# Side-chain edits in a minibinder against YiaC

The target is the peptidyl-lysine N-acetyltransferase YiaC from Methanimicrococcus. The site is its N-terminal strand and a neighboring helix, which together offer backbone hydrogen bonds, hydrophobic side chains and several charges.

Target sequence: MRNILPIMIEKANPDEMNEIAELWLKTNLTGQIFIPETYWKNRLKDVKKMLPDSDIYVFKENSKIYGFIGIVENRYVAGLFTDQKSQGKGIGKQLVEFCQKKYDYLELDVYVKNTRAVNFYLKNGFVVDSEKTDDETGEPEYRMRWKK

The starting minibinder has 73 residues and meets the site mainly through its first helix and third strand.

Starting sequence: SEEEELELRLLQREFVEFLANGGDPEDIIREVLDRYGSENVDYDDFENDDGDRVFSIFIKVGDDYYLFIFTIN

Here is the predicted structure of the unmutated complex.
Amino acid sequence: MRNILPIMIEKANPDEMNEIAELWLKTNLTGQIFIPETYWKNRLKDVKKMLPDSDIYVFKENSKIYGFIGIVENRYVAGLFTDQKSQGKGIGKQLVEFCQKKYDYLELDVYVKNTRAVNFYLKNGFVVDSEKTDDETGEPEYRMRWKK
Amino acid sequence: SEEEELELRLLQREFVEFLANGGDPEDIIREVLDRYGSENVDYDDFENDDGDRVFSIFIKVGDDYYLFIFTIN
């Protein structure tokens, strides 16, 4: 008998939004250390209000969410978040590739100081278009894009 | 729809059992193509860096998209 490890990527259900928001918060608190924690905590309520109107795709193993990607207006990657304990398992790459099959064009903003994320997107076919300062945090960001 | 989502979850369960008992992934591809139409299905079958066979099926159902991934080791 073979060992089969099933995974599904699918659109998030409405009852999963609290779990998704908590993963969003946890990931930003640990991955964006150059931004004060209060910035992320103060935005959690607004993120929860926005999540139902976004195209959110979740990576599930055994019905548990280990990552998600949020797409706005069929083109903008509003966020890509993976469980910290699951890092190195290629979850982020699989979520991006799923979206690259669904969409013809993707764009995003990523903090210049988040070199891990910048390198990740470069490896997945994104290119840097421009750089500007995020008015709210004062941190420089790259605008990155991908076209099928 | 909720009914379509349930069907896909039941299929995933059936496919896992079929593969675990030595079933051929090509039979799964044929069933999915028949159920959903070739214009709505894409698939891949490759070996990952650990040497495991990975079989994946991308399915468009209406305005919804699903990806099944099966790692066979």
């Amino acid at each position: 008998m073979r060992n089969i490890l099933p995974i599904m990527i699918e659109k998030a259900n409405p009852d999963e939004m609290n779990e998704i928001a908590e993963l969003w918060l946890k990931t930003n608190l640990t991955g964006q250390i150059f931004i004060p924690e209060t910035y992320w905590k103060n935005r959690l309520k607004d993120v929860k209000k926005m999540l139902p109107d976004s195209d959110i795709y979740v990576f599930k193993e055994n019905s548990k969410i280990y990552g998600f990607i949020g797409i706005v207006e069929n083109r903008y990657v509003a966020g890509l978040f993976t469980d910290q304990k699951s890092q190195g398992k290629g979850i982020g790459k699989q979520l991006v590739e799923f979206c690259q099959k669904k969409y013809d064009y993707l764009e995003l903003d990523v903090y210049v100081k988040n070199t891990r994320a910048v390198n990740f997107y470069l490896k997945n076919g994104f290119v840097v278009d421009s750089e500007k300062t995020d008015d709210e945090t004062g941190e420089p960001e790259y605008r990155m894009r991908w076209k099928k | 729809s909720e009914e379509e989502e349930l069907e896909l979850r039941l299929l995933q369960r059936e496919f896992v059992e079929f593969l675990a008992n030595g079933g051929d992934p090509e039979d799964i591809i044929r069933e999915v193509l028949d159920r959903y139409g070739s214009e709505n299905v894409d698939y891949d079958d490759f070996e990952n860096d650990d040497g495991d066979r990975v079989f994946s099926i991308f399915i468009k159902v209406g305005d919804d998209y699903y990806l099944f991934i099966f790692t066979i080791n």

All structures and binding outcomes here come from computation, and none has been measured. Each trial is compared with the parent sequence, meaning the best design up to that point.

## 1. E5Q

E5, in the binder's first helix, only grazes target N13. Changing it to glutamine is favored by the calculation, so E5Q enters the parent sequence. Q5 hydrogen bonds to target N13 and the backbone of K11. The likely advantage is that an amide can donate hydrogen bonds as well as accept them, which a carboxylate cannot.

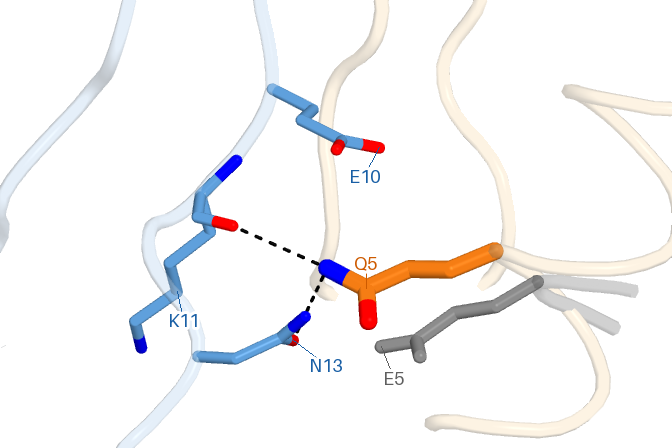
E5Q beside target E10, K11 and N13, with the old side chain gray, the new one orange and target residues blue. The close-ups each come from a single predicted structure, whose polar contacts are dashed; the description keeps to bonds found in a majority of the models.

## 2. V16A

Further along that helix, V16 rests against target I4 and P6. Trimming it to alanine leaves predicted affinity about the same, and valine stays. A16 retains only the P6 contact, while binder R53 now lies near the similarly charged target R2. The valine's contact with I4 appears dispensable.

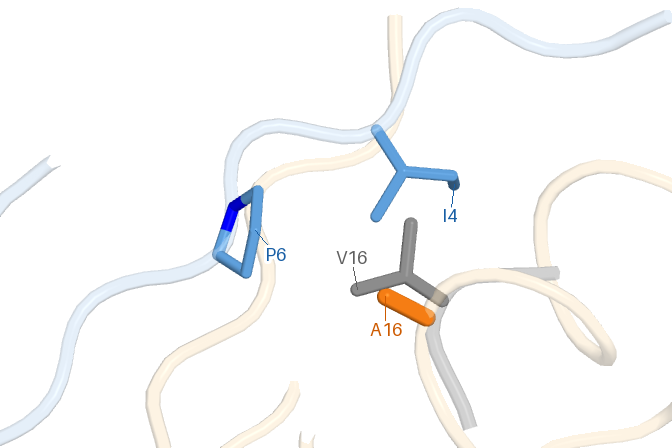
V16A with target I4 and P6.

## 3. R9K

Binder helix residue R9 lies against target M8 and forms a salt bridge with E10, but also sits near the positive K60. The calculation has no real preference for lysine, so arginine remains. K9 loses the packing and the salt bridge while staying close to K60. The contacts do not explain why those losses cost so little.

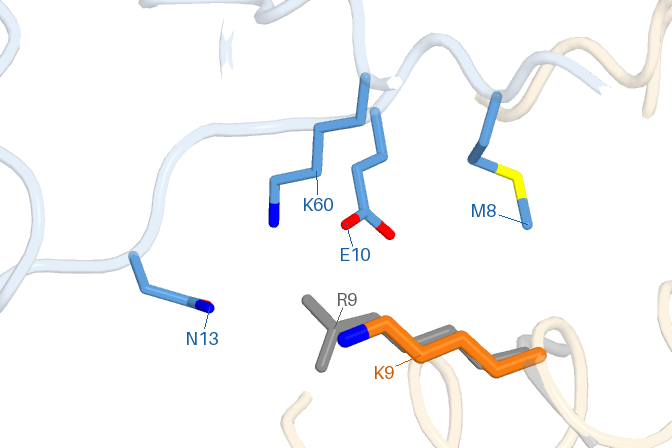
R9K with target M8, E10, N13 and K60.

## 4. A20V

A20, late in the binder's first helix, makes glancing contact with target M1, R2 and I4. Valine is expected to leave affinity essentially unchanged and is not adopted. V20 does settle against I4, but binder V16 and L19 already cover that residue, so there may be little left to gain.

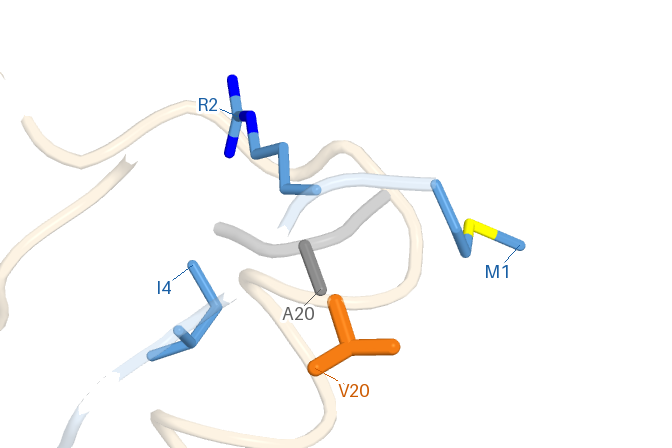
A20V with target M1, R2 and I4.

## 5. L19Y

The neighboring binder residue, L19, packs against target I4 and hydrogen bonds through its backbone to R2. Tyrosine is expected to reduce affinity, so leucine is retained. Y19 contacts both target residues, but the hydrogen bond disappears, as does the backbone pairing of binder N73 with target N3. The larger ring may push this end of the interface out of position.

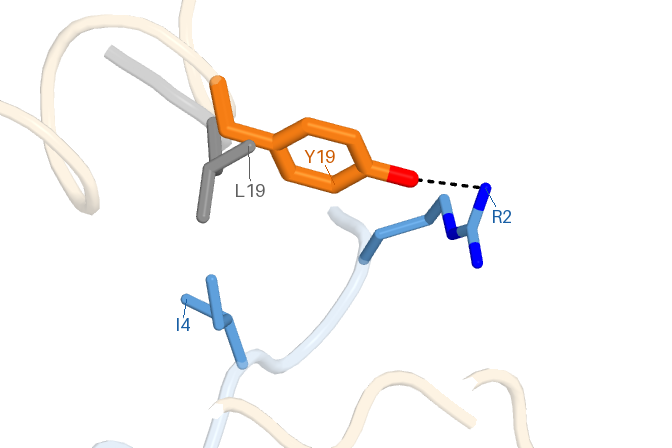
L19Y with target R2 and I4.

## 6. F58K

F58, on the binder's second strand, lies against F98 and K101 of the target helix. Lysine is strongly disfavored by the calculation and is discarded. The complex cannot be modelled with confidence, so there are no reliable new contacts to describe. Plausibly, the edit both removes aromatic packing and brings a positive charge toward the target's lysines.

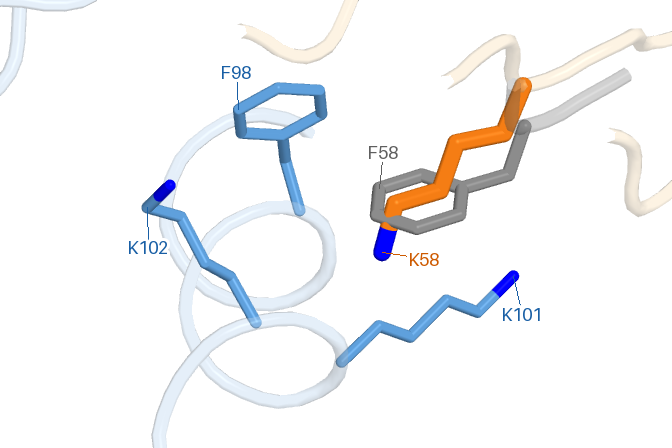
F58K with target F98, K101 and K102.

## 7. I69F

On the binder's third strand, I69 meets target I7 through both backbone hydrogen bonding and side-chain packing. The calculation disfavors phenylalanine, and the parent sequence stands. F69 keeps both interactions and reaches target Q94, but binder F70 loses its contact with target I4. Fitting the ring may shift the strand at its neighbor's expense.

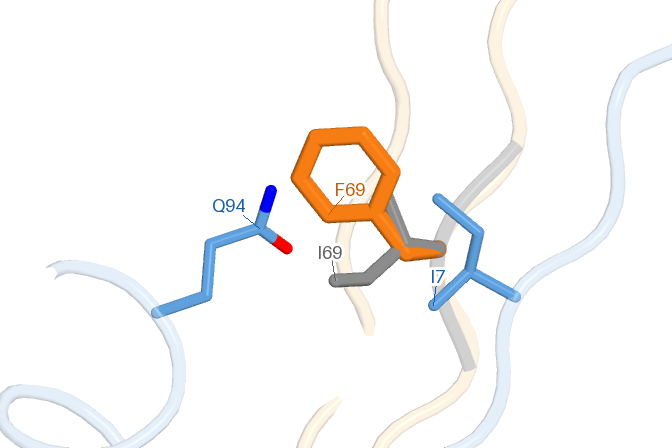
I69F with target I7 and Q94.

## 8. Y65T

Y65, early in the same binder strand, leans on target F98 and K102. With threonine, predicted affinity hardly moves, and the edit is not kept. T65 still touches F98 and now hydrogen bonds to K102, suggesting that a smaller polar residue can stand in for the ring.

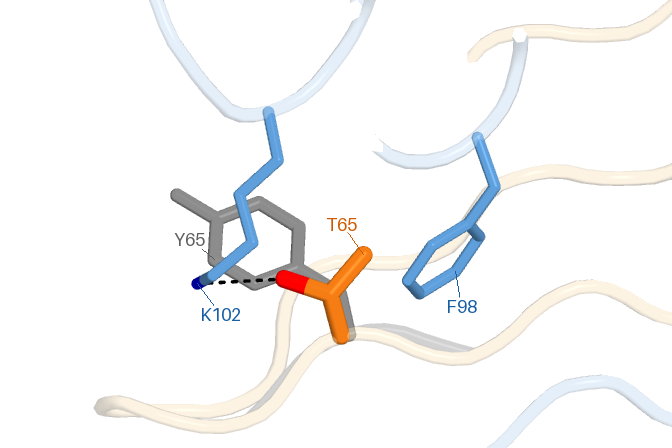
Y65T with target F98 and K102.

## 9. I72M

Near the binder's C terminus, I72 contacts target R2 and I4. Methionine is neither favored nor disfavored by the calculation, so isoleucine stays. M72 packs against I4 alone, which may be the more useful contact for a hydrophobic side chain here.

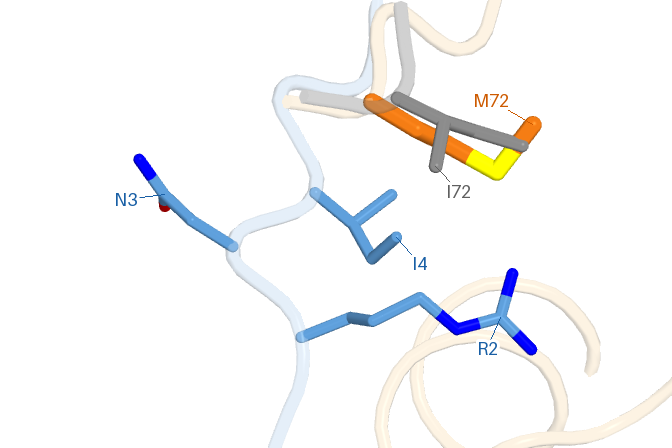
I72M with target R2, N3 and I4.

## 10. G22S

G22 sits in the loop after the binder's first helix and just brushes target R2. Serine makes no appreciable difference to computed affinity and is left out. Its contact with R2 is equally faint, so the added hydroxyl seems to find no useful partner.

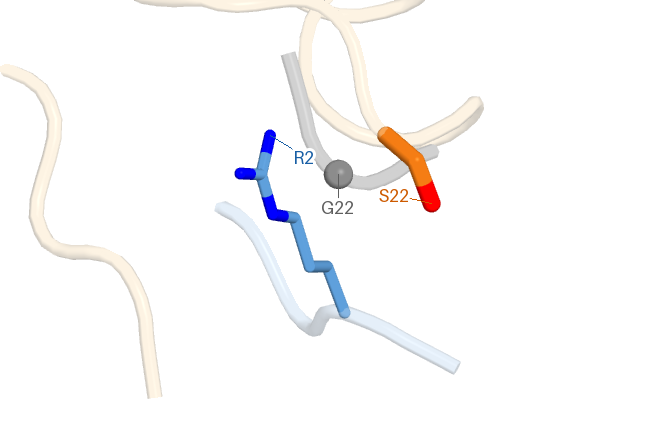
G22S with target R2.

## 11. Q5L

Binder Q5, introduced in the first trial, hydrogen bonds to target N13 and the K11 backbone. Replacing it with leucine is expected to reduce affinity, and glutamine remains. L5 loses both bonds and only skims target M8 and E10. Leucine and glutamine both lack the original negative charge, so glutamine's advantage probably comes from its hydrogen bonds.

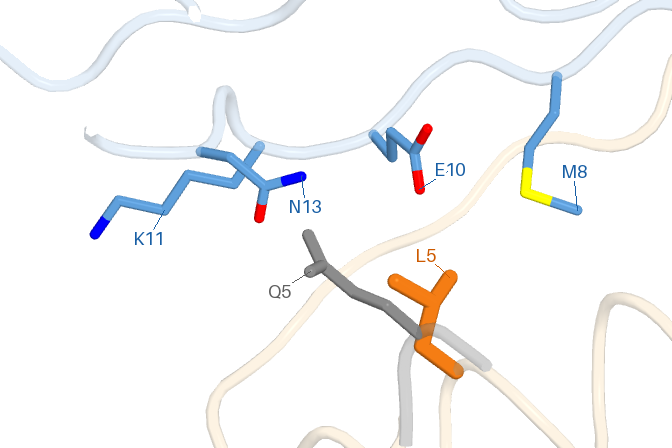
Q5L with target M8, E10, K11 and N13.

## 12. A20I

Binder A20 still lies at the fringe of target M1, R2 and I4. Isoleucine comes out about level with alanine in the calculation and is not carried forward. I20 gains packing against I4 while binder F70 loses it. As with valine, extra contact at this well-covered spot seems to add little.

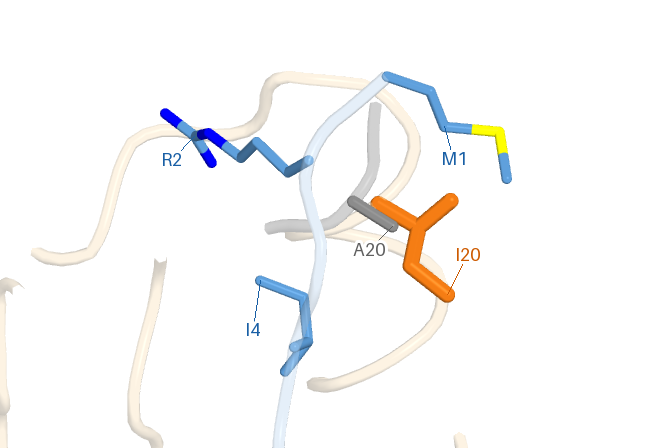
A20I with target M1, R2 and I4.

## 13. Y65S

The parent sequence still has Y65 against target F98 and K102. Serine is expected to enhance affinity, and Y65S is carried forward. S65 touches the same two residues with a much smaller side chain. Less bulk may let the surfaces settle together, though the contacts do not explain why serine helps when threonine does not.

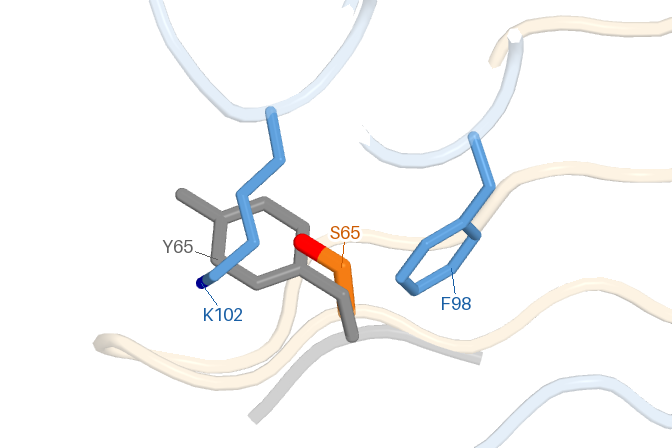
Y65S with target F98 and K102.

## 14. L67F

L67, in the binder's third strand, pairs its backbone with target I9 and packs against I9 and F98. The calculation favors phenylalanine, which joins the parent sequence. F67 preserves those interactions and extends to target E97 and K101. Elsewhere, binder Y66 gains contact with target M8, and binder R53 approaches the like-charged target R2. The ring probably fills the space between the target's strand and helix more completely.

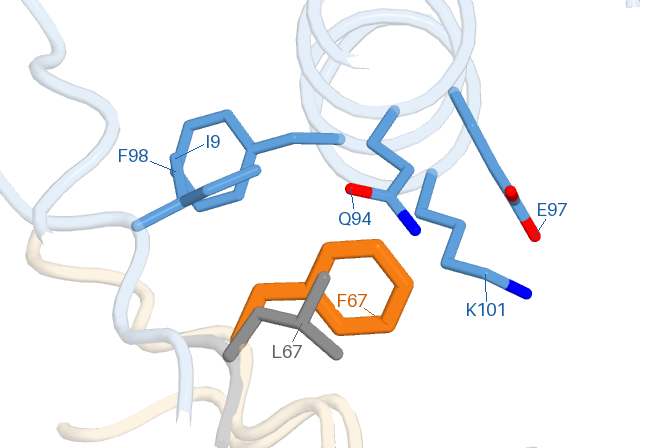
L67F with target I9, Q94, E97, F98 and K101.

## 15. I69W

In the current parent sequence, I69 touches target Q94 as well as its backbone partner I7. Tryptophan is expected to reduce affinity sharply and is dropped. W69 keeps the same contacts, but binder F67 no longer reaches target E97. Together with I69F, this suggests that large rings here disturb their neighbors, although that loss alone hardly explains so large a penalty.

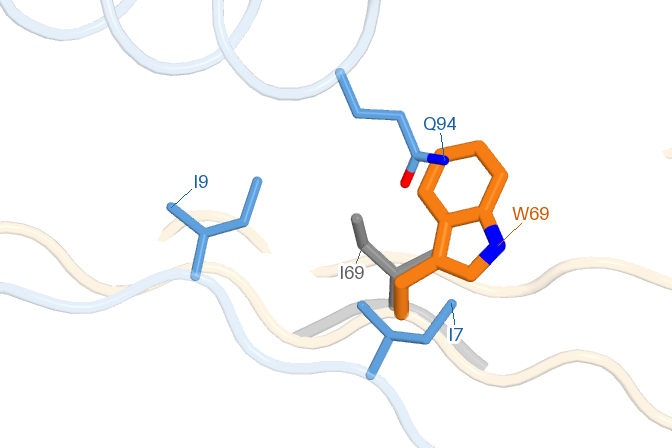
I69W with target I7, I9 and Q94.

## 16. F68M

F68, on the opposite face of that binder strand, rests on target M8. Methionine is favored by the calculation and is kept. M68 has the same partner, so the contacts offer no clear explanation. A flexible side chain may simply fit around M8 better than a rigid ring.

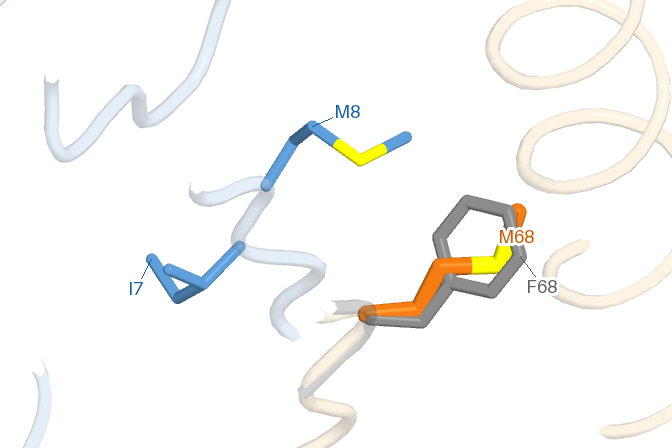
F68M with target I7 and M8.

## The resulting design

The best design overall carries E5Q, Y65S, L67F and F68M. The calculation strongly favors it over the starting design, and its interface is predicted with confidence.

Final sequence: SEEEQLELRLLQREFVEFLANGGDPEDIIREVLDRYGSENVDYDDFENDDGDRVFSIFIKVGDDSYFMIFTIN

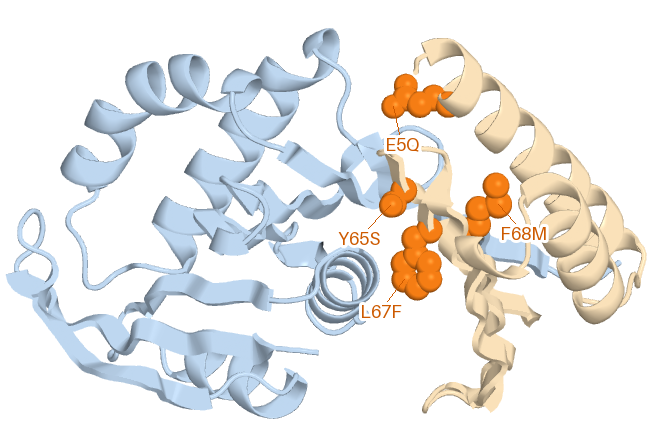
The final complex, with the target pale blue, the binder pale orange and side chains that differ from the start as orange spheres.

## What this target wants from a binder

The predictions favor a binder that pairs with the target's N-terminal strand, with backbone hydrogen bonds from binder positions 67, 69, 71 and 73 to target I9, I7, L5 and N3, respectively. On that framework, they favor phenylalanines at binder positions 58 and 67 against target F98 and K101, a small serine at 65, a flexible methionine at 68 and an aliphatic isoleucine at 69. In the binder's helix, they prefer a hydrogen-bonding amide at 5 and leucine at 19.

Binder positions 9, 16, 20, 22 and 72 tolerate the edits tried, with no predicted gain. The changes to avoid, according to the calculation, are lysine at 58, bulky aromatics at 69, tyrosine at 19 and loss of the hydrogen bonds at 5.